A nanobody against the strands of a bacterial UPF0235 protein

A histidine on one strand of the bacterial UPF0235 protein A3I75_03880 marked the site in this run, with a tryptophan and several basic side chains nearby. The binder was a nanobody, numbered here sequentially along its chain rather than by an antibody scheme. Every structure and outcome described was computed, and none was measured.

Target sequence: MARYRIKVVPRSSKNQVIRLDSGVLKVKLMAPPVEGRANRALLQVLADHFGVKKSSIRLVAGETSSHKWVEIL

Starting nanobody: QVQLQESGGGLVQAGGSLRLSCAASGNISPDDPRGWYRQAPGKEREFVAAIFSDDRTFYADSVKGRFTISRDNAKNTVYLQMNSLKPEDTAVYYCASDWDDYWGQGTQVTVSS

This is the structural model for those sequences.
């Protein structure tokens, strides 16, 4: 199981995953900051980035925050 | 402007305990997570523990069961209780806010064998 600290940047020009020196993943999302849409987009962008099924990704904490804890099974 | 200040580091024998404190001042959002990181000589800074505004906590595997992060909202302070310390826990410990946006100056923890 891998664990990631996520910092989400919504309303970006493209979807993008950037690994920061700290180990944080800065995830730029085209989706607006509407909770359900941003979180769904996040899971899809991470699934594509890591080459895993979206069902393998859990948003464990920070559902309503731009700072999230995510686990990949 | 956010300022984070660590305290509580020091020298301790293996098997001992220390409690680190991280006081925050300035415009820290109560909704953002607080955390602890550490850096041993010649190694990269690594994640130790985090606490969210709803008190959910997360730990690196190497410290799980031995370290406990907690906070006191009235004092705007986050703590790291370190038990069963090992020589490999020797490092400078940094507190941070908003993952890696704000950092303290660090406090040295040295665990002698």
């Amino acid at each position: 199981m891998a664990r990631y600290r996520i910092k989400v940047v919504p309303r970006s020009s493209k979807n993008q995953v950037i690994r920061l020196d700290s180990g944080v993943l800065k995830v730029k999302l085209m989706a607006p900051p509407v909770e359900g849409r941003a979180n769904r987009a996040l899971l899809q962008v991470l699934a594509d980035h890591f080459g895993v099924k979206k069902s393998s990704i859990r948003l464990v904490a920070g559902e309503t925050s731009s700072h999230k804890w995510v686990e990949i099974l | 402007q956010v300022q984070l200040q660590e305290s509580g580091g020091g020298l301790v024998q293996a098997g001992g305990s220390l409690r680190l404190s991280c006081a925050a001042s300035g415009n820290i959002s109560p909704d953002d997570p607080r955390g602890w990181y550490r850096q041993a000589p010649g190694k990269e800074r690594e994640f130790v523990a985090a606490i969210f505004s709803d008190d959910r906590t997360f730990y690196a595997d190497s410290v799980k069961g031995r370290f406990t992060i907690s906070r006191d909202n009235a004092k705007n302070t986050v703590y790291l209780q370190m038990n069963s310390l090992k020589p490999e826990d020797t490092a400078v410990y940094y507190c941070a806010s908003d993952w890696d946006d704000y950092w303290g100056q660090g406090t040295q923890v040295t665990v002698s064998s």

In the starting model, the binder's Pro33, Asp98 and Trp99 gathered around that histidine, His67. Its Phe47, Phe52 and Phe58 lay against the target's Trp69, while its Asp61, Asp100 and Asp101 paired with the target's Arg3 and Lys7. Each round edited the best design so far, called the parent. Edited positions always belong to the binder.

The first round, Phe58Val/Asp98Asn, increased predicted affinity and supplied the next parent. In CDR2, Phe58 had touched the target's Val60, Ala61 and Trp69, whereas valine reached only Trp69. In CDR3, Asn98 kept the aspartate's contact with His67 without its charge. Phe52 also lost touch with Trp69, and Asp100 stopped resting against the target's Ser22. These losses do not explain the gain, and neither edit can be credited alone.

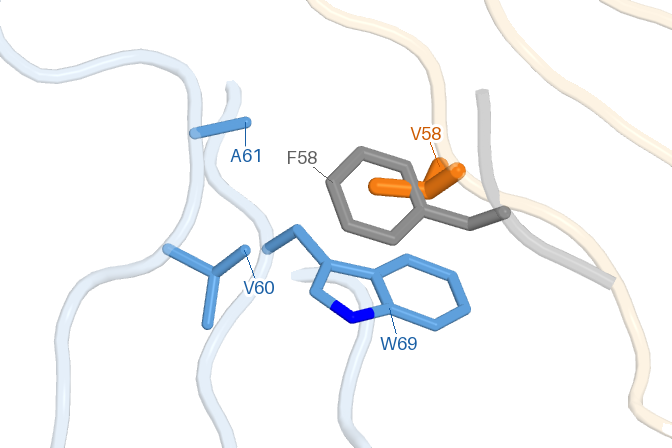
Phe58Val beside Val60, Ala61 and Trp69, with the old side chain gray, the new one orange and target residues blue. Dashes in these pictures mark polar contacts in a single prediction; a bond that most other predictions lack is treated as absent in the text.

With Trp99Asp/Asp100Tyr in CDR3, predicted affinity fell steeply, and no reliable complex emerged. Trp99 had nestled among the target's Arg5, Lys7, Val24, His67 and Lys68 and hydrogen-bonded to the Ile6 backbone. Asp100 had formed a salt bridge with Lys7 and a hydrogen bond with Ser22. Either loss could have mattered.

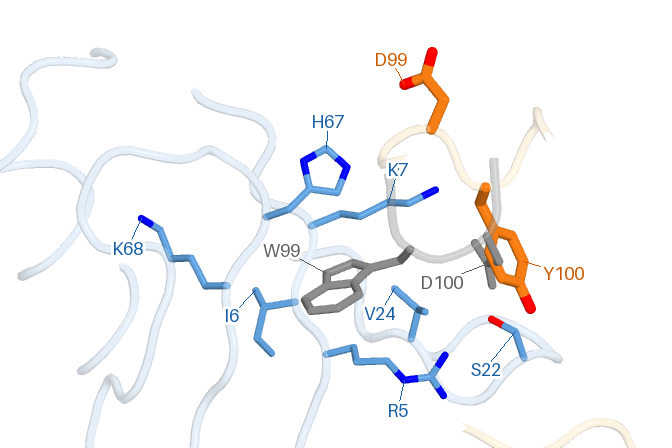
Trp99Asp/Asp100Tyr overlaid on the parent's pose, near Arg5, Lys7, Ser22 and His67.

Phe52Gln made binding far less likely, by the model, which could not place the nanobody with confidence. This CDR2 ring had covered the target's Ala61, Gly62 and Lys68. Glycine and alanine leave a shallow surface that plausibly suits a flat ring better than a flexible, polar amide.

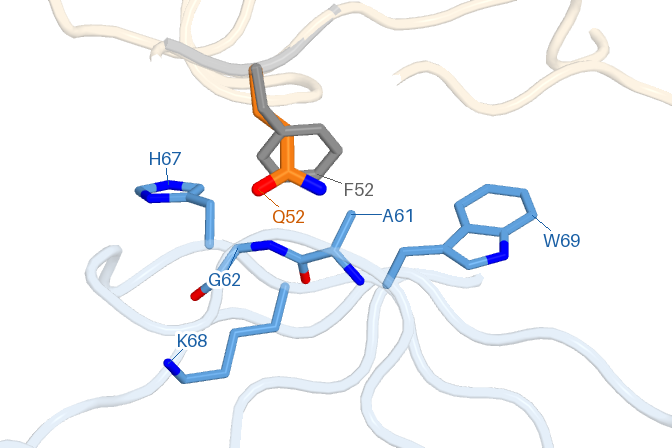
Phe52Gln overlaid on the parent's pose, near Ala61, Gly62 and Lys68.

Asp101Phe reduced predicted binding. The CDR3 aspartate's salt bridge to the target's Lys7 disappeared, and the ring found no lasting partner. A new hydrogen bond from Asn98 to the target's His67 and a salt bridge from Asp100 to its Arg5 evidently did not compensate.

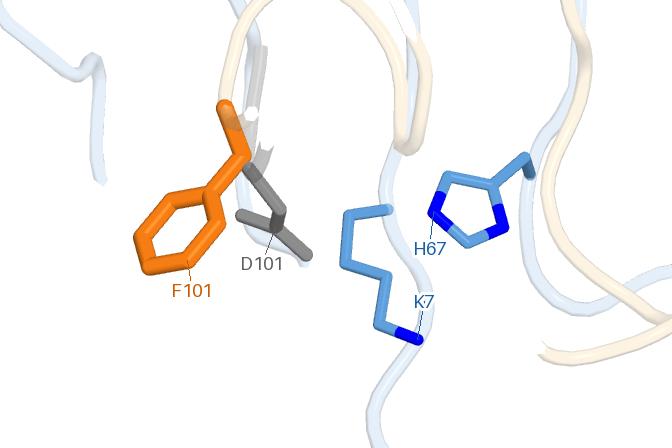
Asp101Phe with the target's Lys7 and His67.

Trp99Phe was expected to hurt badly, and the docking became uncertain. Phenylalanine is still aromatic, but it is smaller than tryptophan and lacks a ring NH. It probably could not both span the target surface from Val24 to His67 and preserve the hydrogen bond to Ile6.

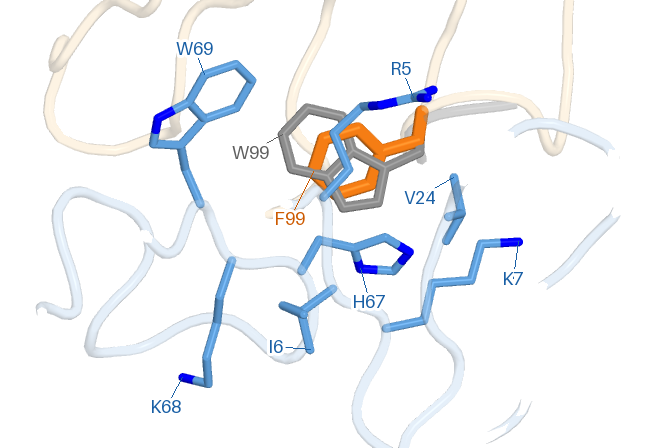
Trp99Phe overlaid on the parent's pose, near Ile6, Val24 and His67.

Predicted affinity also dropped sharply with Phe52Val, again leaving no trustworthy pose. Valine is nonpolar but short, and presumably could not cover the target's Ala61, Gly62 and Lys68. Taken with the glutamine result, this suggested that hydrophobicity and reach were needed together.

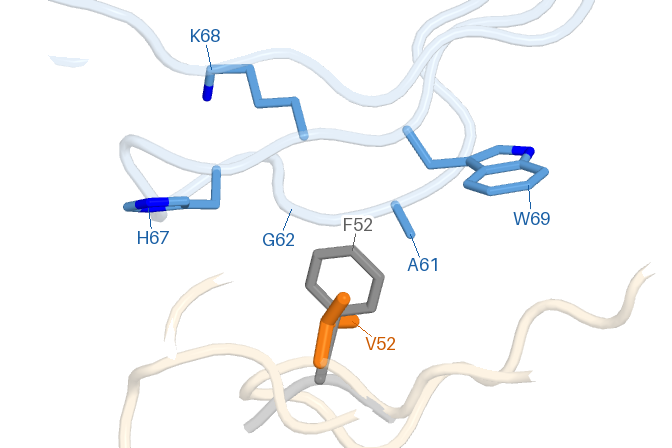
Phe52Val overlaid on the parent's pose, near Ala61, Gly62 and Lys68.

Arg56Trp greatly decreased predicted affinity, with no dependable binding mode. The CDR2 arginine had touched the target's Ala61 and hydrogen-bonded to its Val60 backbone, though it also sat near the like-charged Arg58. Tryptophan removed that charge, but its rigid bulk may have fitted poorly there.

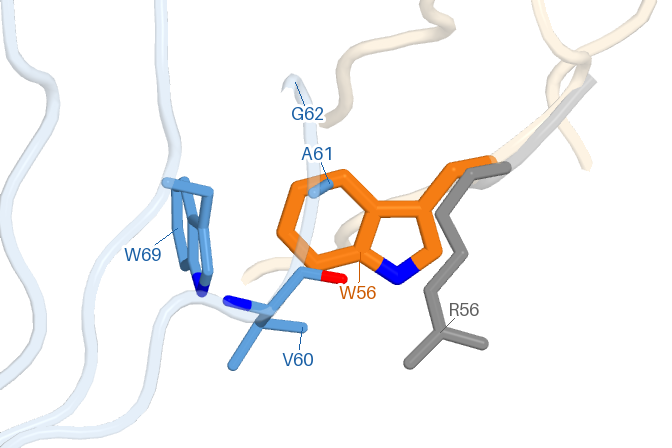
Arg56Trp overlaid on the parent's pose, near Val60, Ala61 and Gly62.

Arg56Lys improved predicted binding and was carried forward. Lysine kept the contact with the target's Ala61 and gave up the hydrogen bond to Val60, but its charge no longer lay close to Arg58. A slim, flexible chain that eased the repulsion may have been worth more than the lost bond.

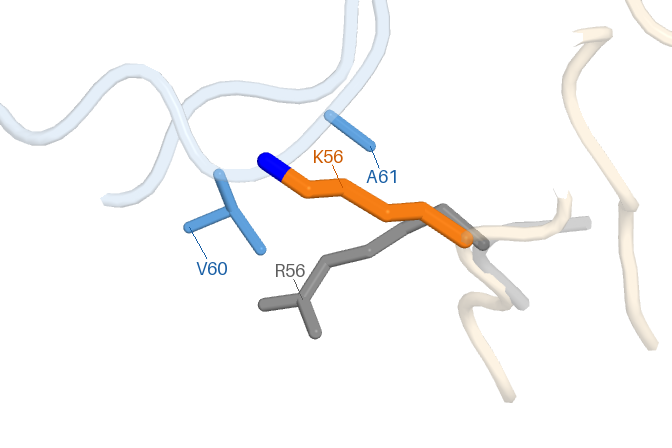
Arg56Lys beside the target's Val60 and Ala61.

Predicted affinity rose with Pro33Val, which joined the parent. Both proline and valine at this CDR1 position leaned against the target's His67, and Asp100 regained its close fit against Ser22. Valine may have met the imidazole better or let the loop relax, though the contacts leave the cause open.

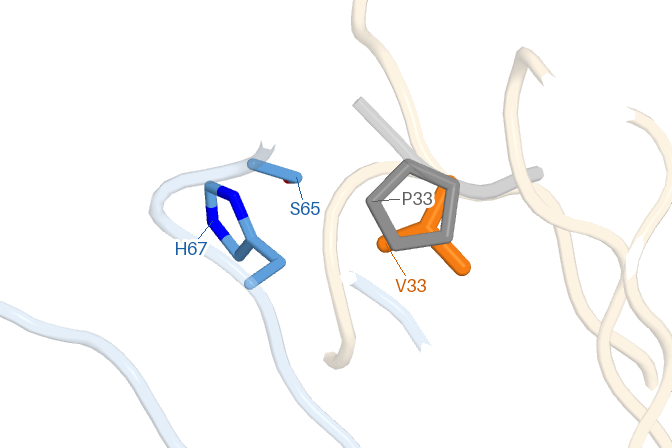
Pro33Val with the target's Ser65 and His67.

Pro30Ser/Thr57Ala left predicted binding essentially unchanged and was not kept. Neither position, in CDR1 and CDR2 respectively, made persistent contact with the target before or after, which fits the neutral result.

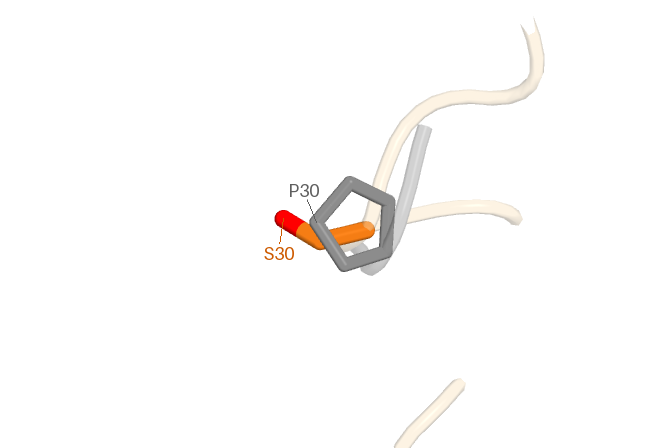
Pro30Ser, with no target residue close enough to be drawn.

For Lys56Leu/Trp99Tyr, predicted affinity decreased substantially. Lys56 by now touched the target's Val60 as well as Ala61, and leucine retained only Ala61. Tyr99 kept most of the tryptophan's neighbors but hydrogen-bonded to the backbone of Lys68 instead of Ile6, while the binder's Phe47 lost contact with Arg5. The altered hydrogen bond was a plausible culprit, although the edits were not separated.

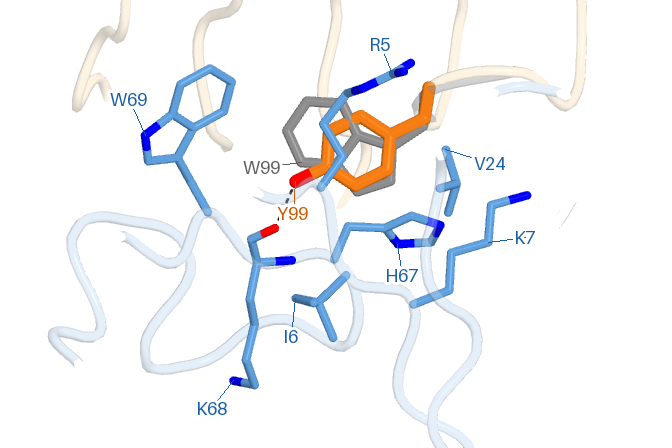
Trp99Tyr among Arg5, Ile6, His67 and Lys68.

Phe52Met/Asp101Ser was expected to hurt. Methionine reached the target's Ala61 and Lys68 but missed Gly62, and serine replaced the Lys7 salt bridge with a hydrogen bond. The binder's Asp31 gained hydrogen bonds to Ser65 and the Ser66 backbone, apparently too little to offset poorer coverage, weaker charge pairing or both.

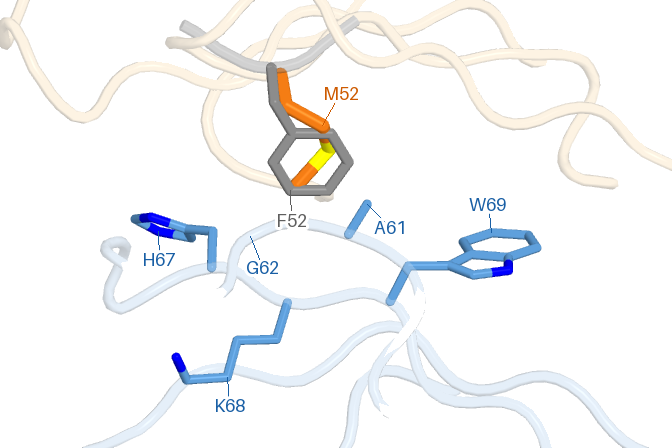
Phe52Met near Ala61, Gly62 and Lys68.

Predicted affinity held about level with Asp55Gly/Thr57Ala, so the parent stayed. Neither the old nor the new CDR2 residues engaged the target consistently. Phe52 picked up a contact with the target's His67, without evident benefit.

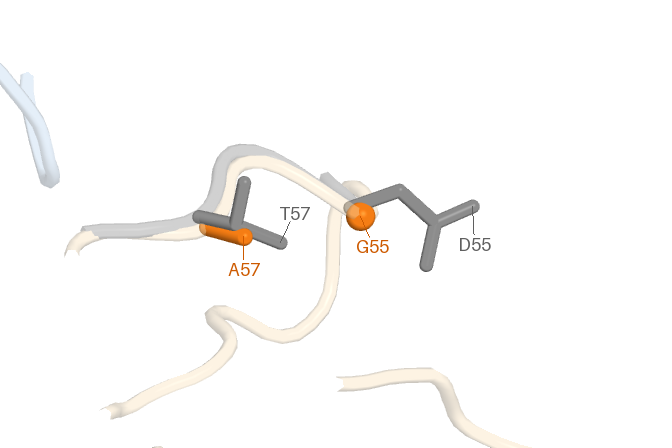
Asp55Gly/Thr57Ala, with no target residue near enough to be drawn.

Val33Ile/Asn98Leu was much less likely to bind, by the model, and yielded no convincing complex. Both original residues had touched the target's His67. Adding bulk at both may have crowded the histidine, or the polar amide at 98 may have been missed.

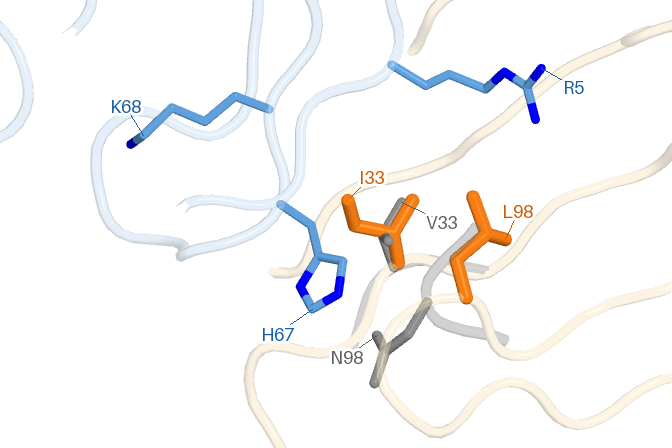
Val33Ile/Asn98Leu overlaid on the parent's pose, near Arg5, His67 and Lys68.

Trp99Asp on its own severely reduced predicted binding, and the pose was again unresolved. The earlier pairing with Asp100Tyr was therefore not needed for such a loss. Despite the target's nearby Arg5, Lys7 and Lys68, an acid was no substitute, probably because the ring had been using the nonpolar stems of those side chains.

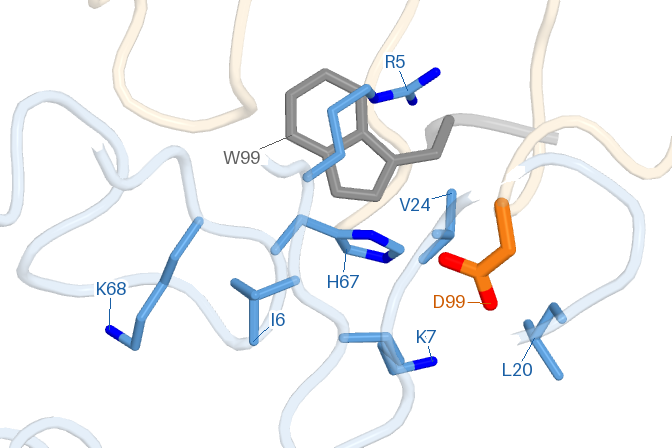
Trp99Asp among Arg5, Lys7, Val24 and His67.

With Trp99Thr, predicted affinity fell a long way, and the nanobody adopted a different pose. Threonine touched the target's Ala61, Gly62 and His67 and hydrogen-bonded to the His67 backbone, abandoning Arg5, Ile6, Lys7 and Val24. The tryptophan seemed to have been holding the original orientation in place.

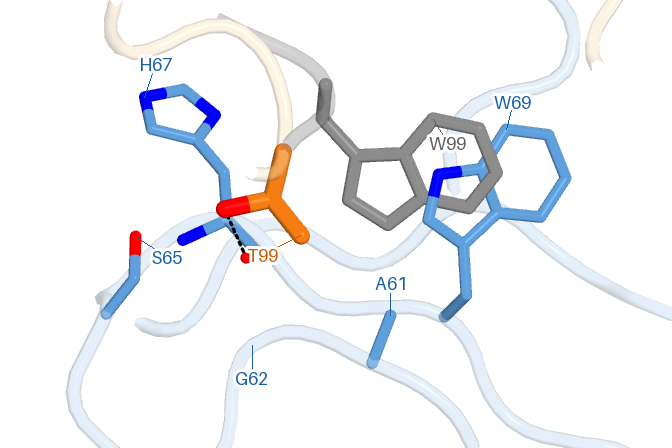
Trp99Thr with the parent laid onto the new pose, near Ala61, Gly62 and His67.

The best design overall carried Pro33Val/Arg56Lys/Phe58Val/Asp98Asn. Its predicted binding was greatly improved over the start, and its interface was modelled with confidence.

Final nanobody: QVQLQESGGGLVQAGGSLRLSCAASGNISPDDVRGWYRQAPGKEREFVAAIFSDDKTVYADSVKGRFTISRDNAKNTVYLQMNSLKPEDTAVYYCASNWDDYWGQGTQVTVSS

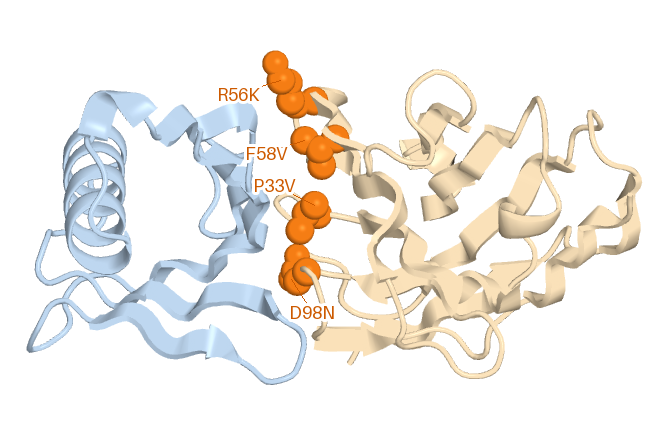
The whole final complex, with the target pale blue, the binder pale orange and side chains that differ from the start as orange spheres.

Against this target, the predictions favor a tryptophan at binder position 99, lying among the target's Arg5, Lys7, Val24, His67 and Lys68 and hydrogen-bonded to the Ile6 backbone, and a phenylalanine at 52 over Ala61 and Gly62. They favor lysine at 56, an acid at 101 facing Lys7, and modest side chains beside His67, with valine at 33 and asparagine at 98. That asparagine was only tested together with Val58, which meets Trp69. Asp100 also pairs with Lys7, and the framework's Tyr37, Phe47 and Asp61 engage the target's Arg5, Trp69 and Arg3, but their individual worth was not established. Positions 30, 55 and 57 appear tolerant. The models argue against replacing the ring at 99 or 52, putting a bulky aromatic at 56, removing the charge at 101, or adding bulk at 33 and 98 together.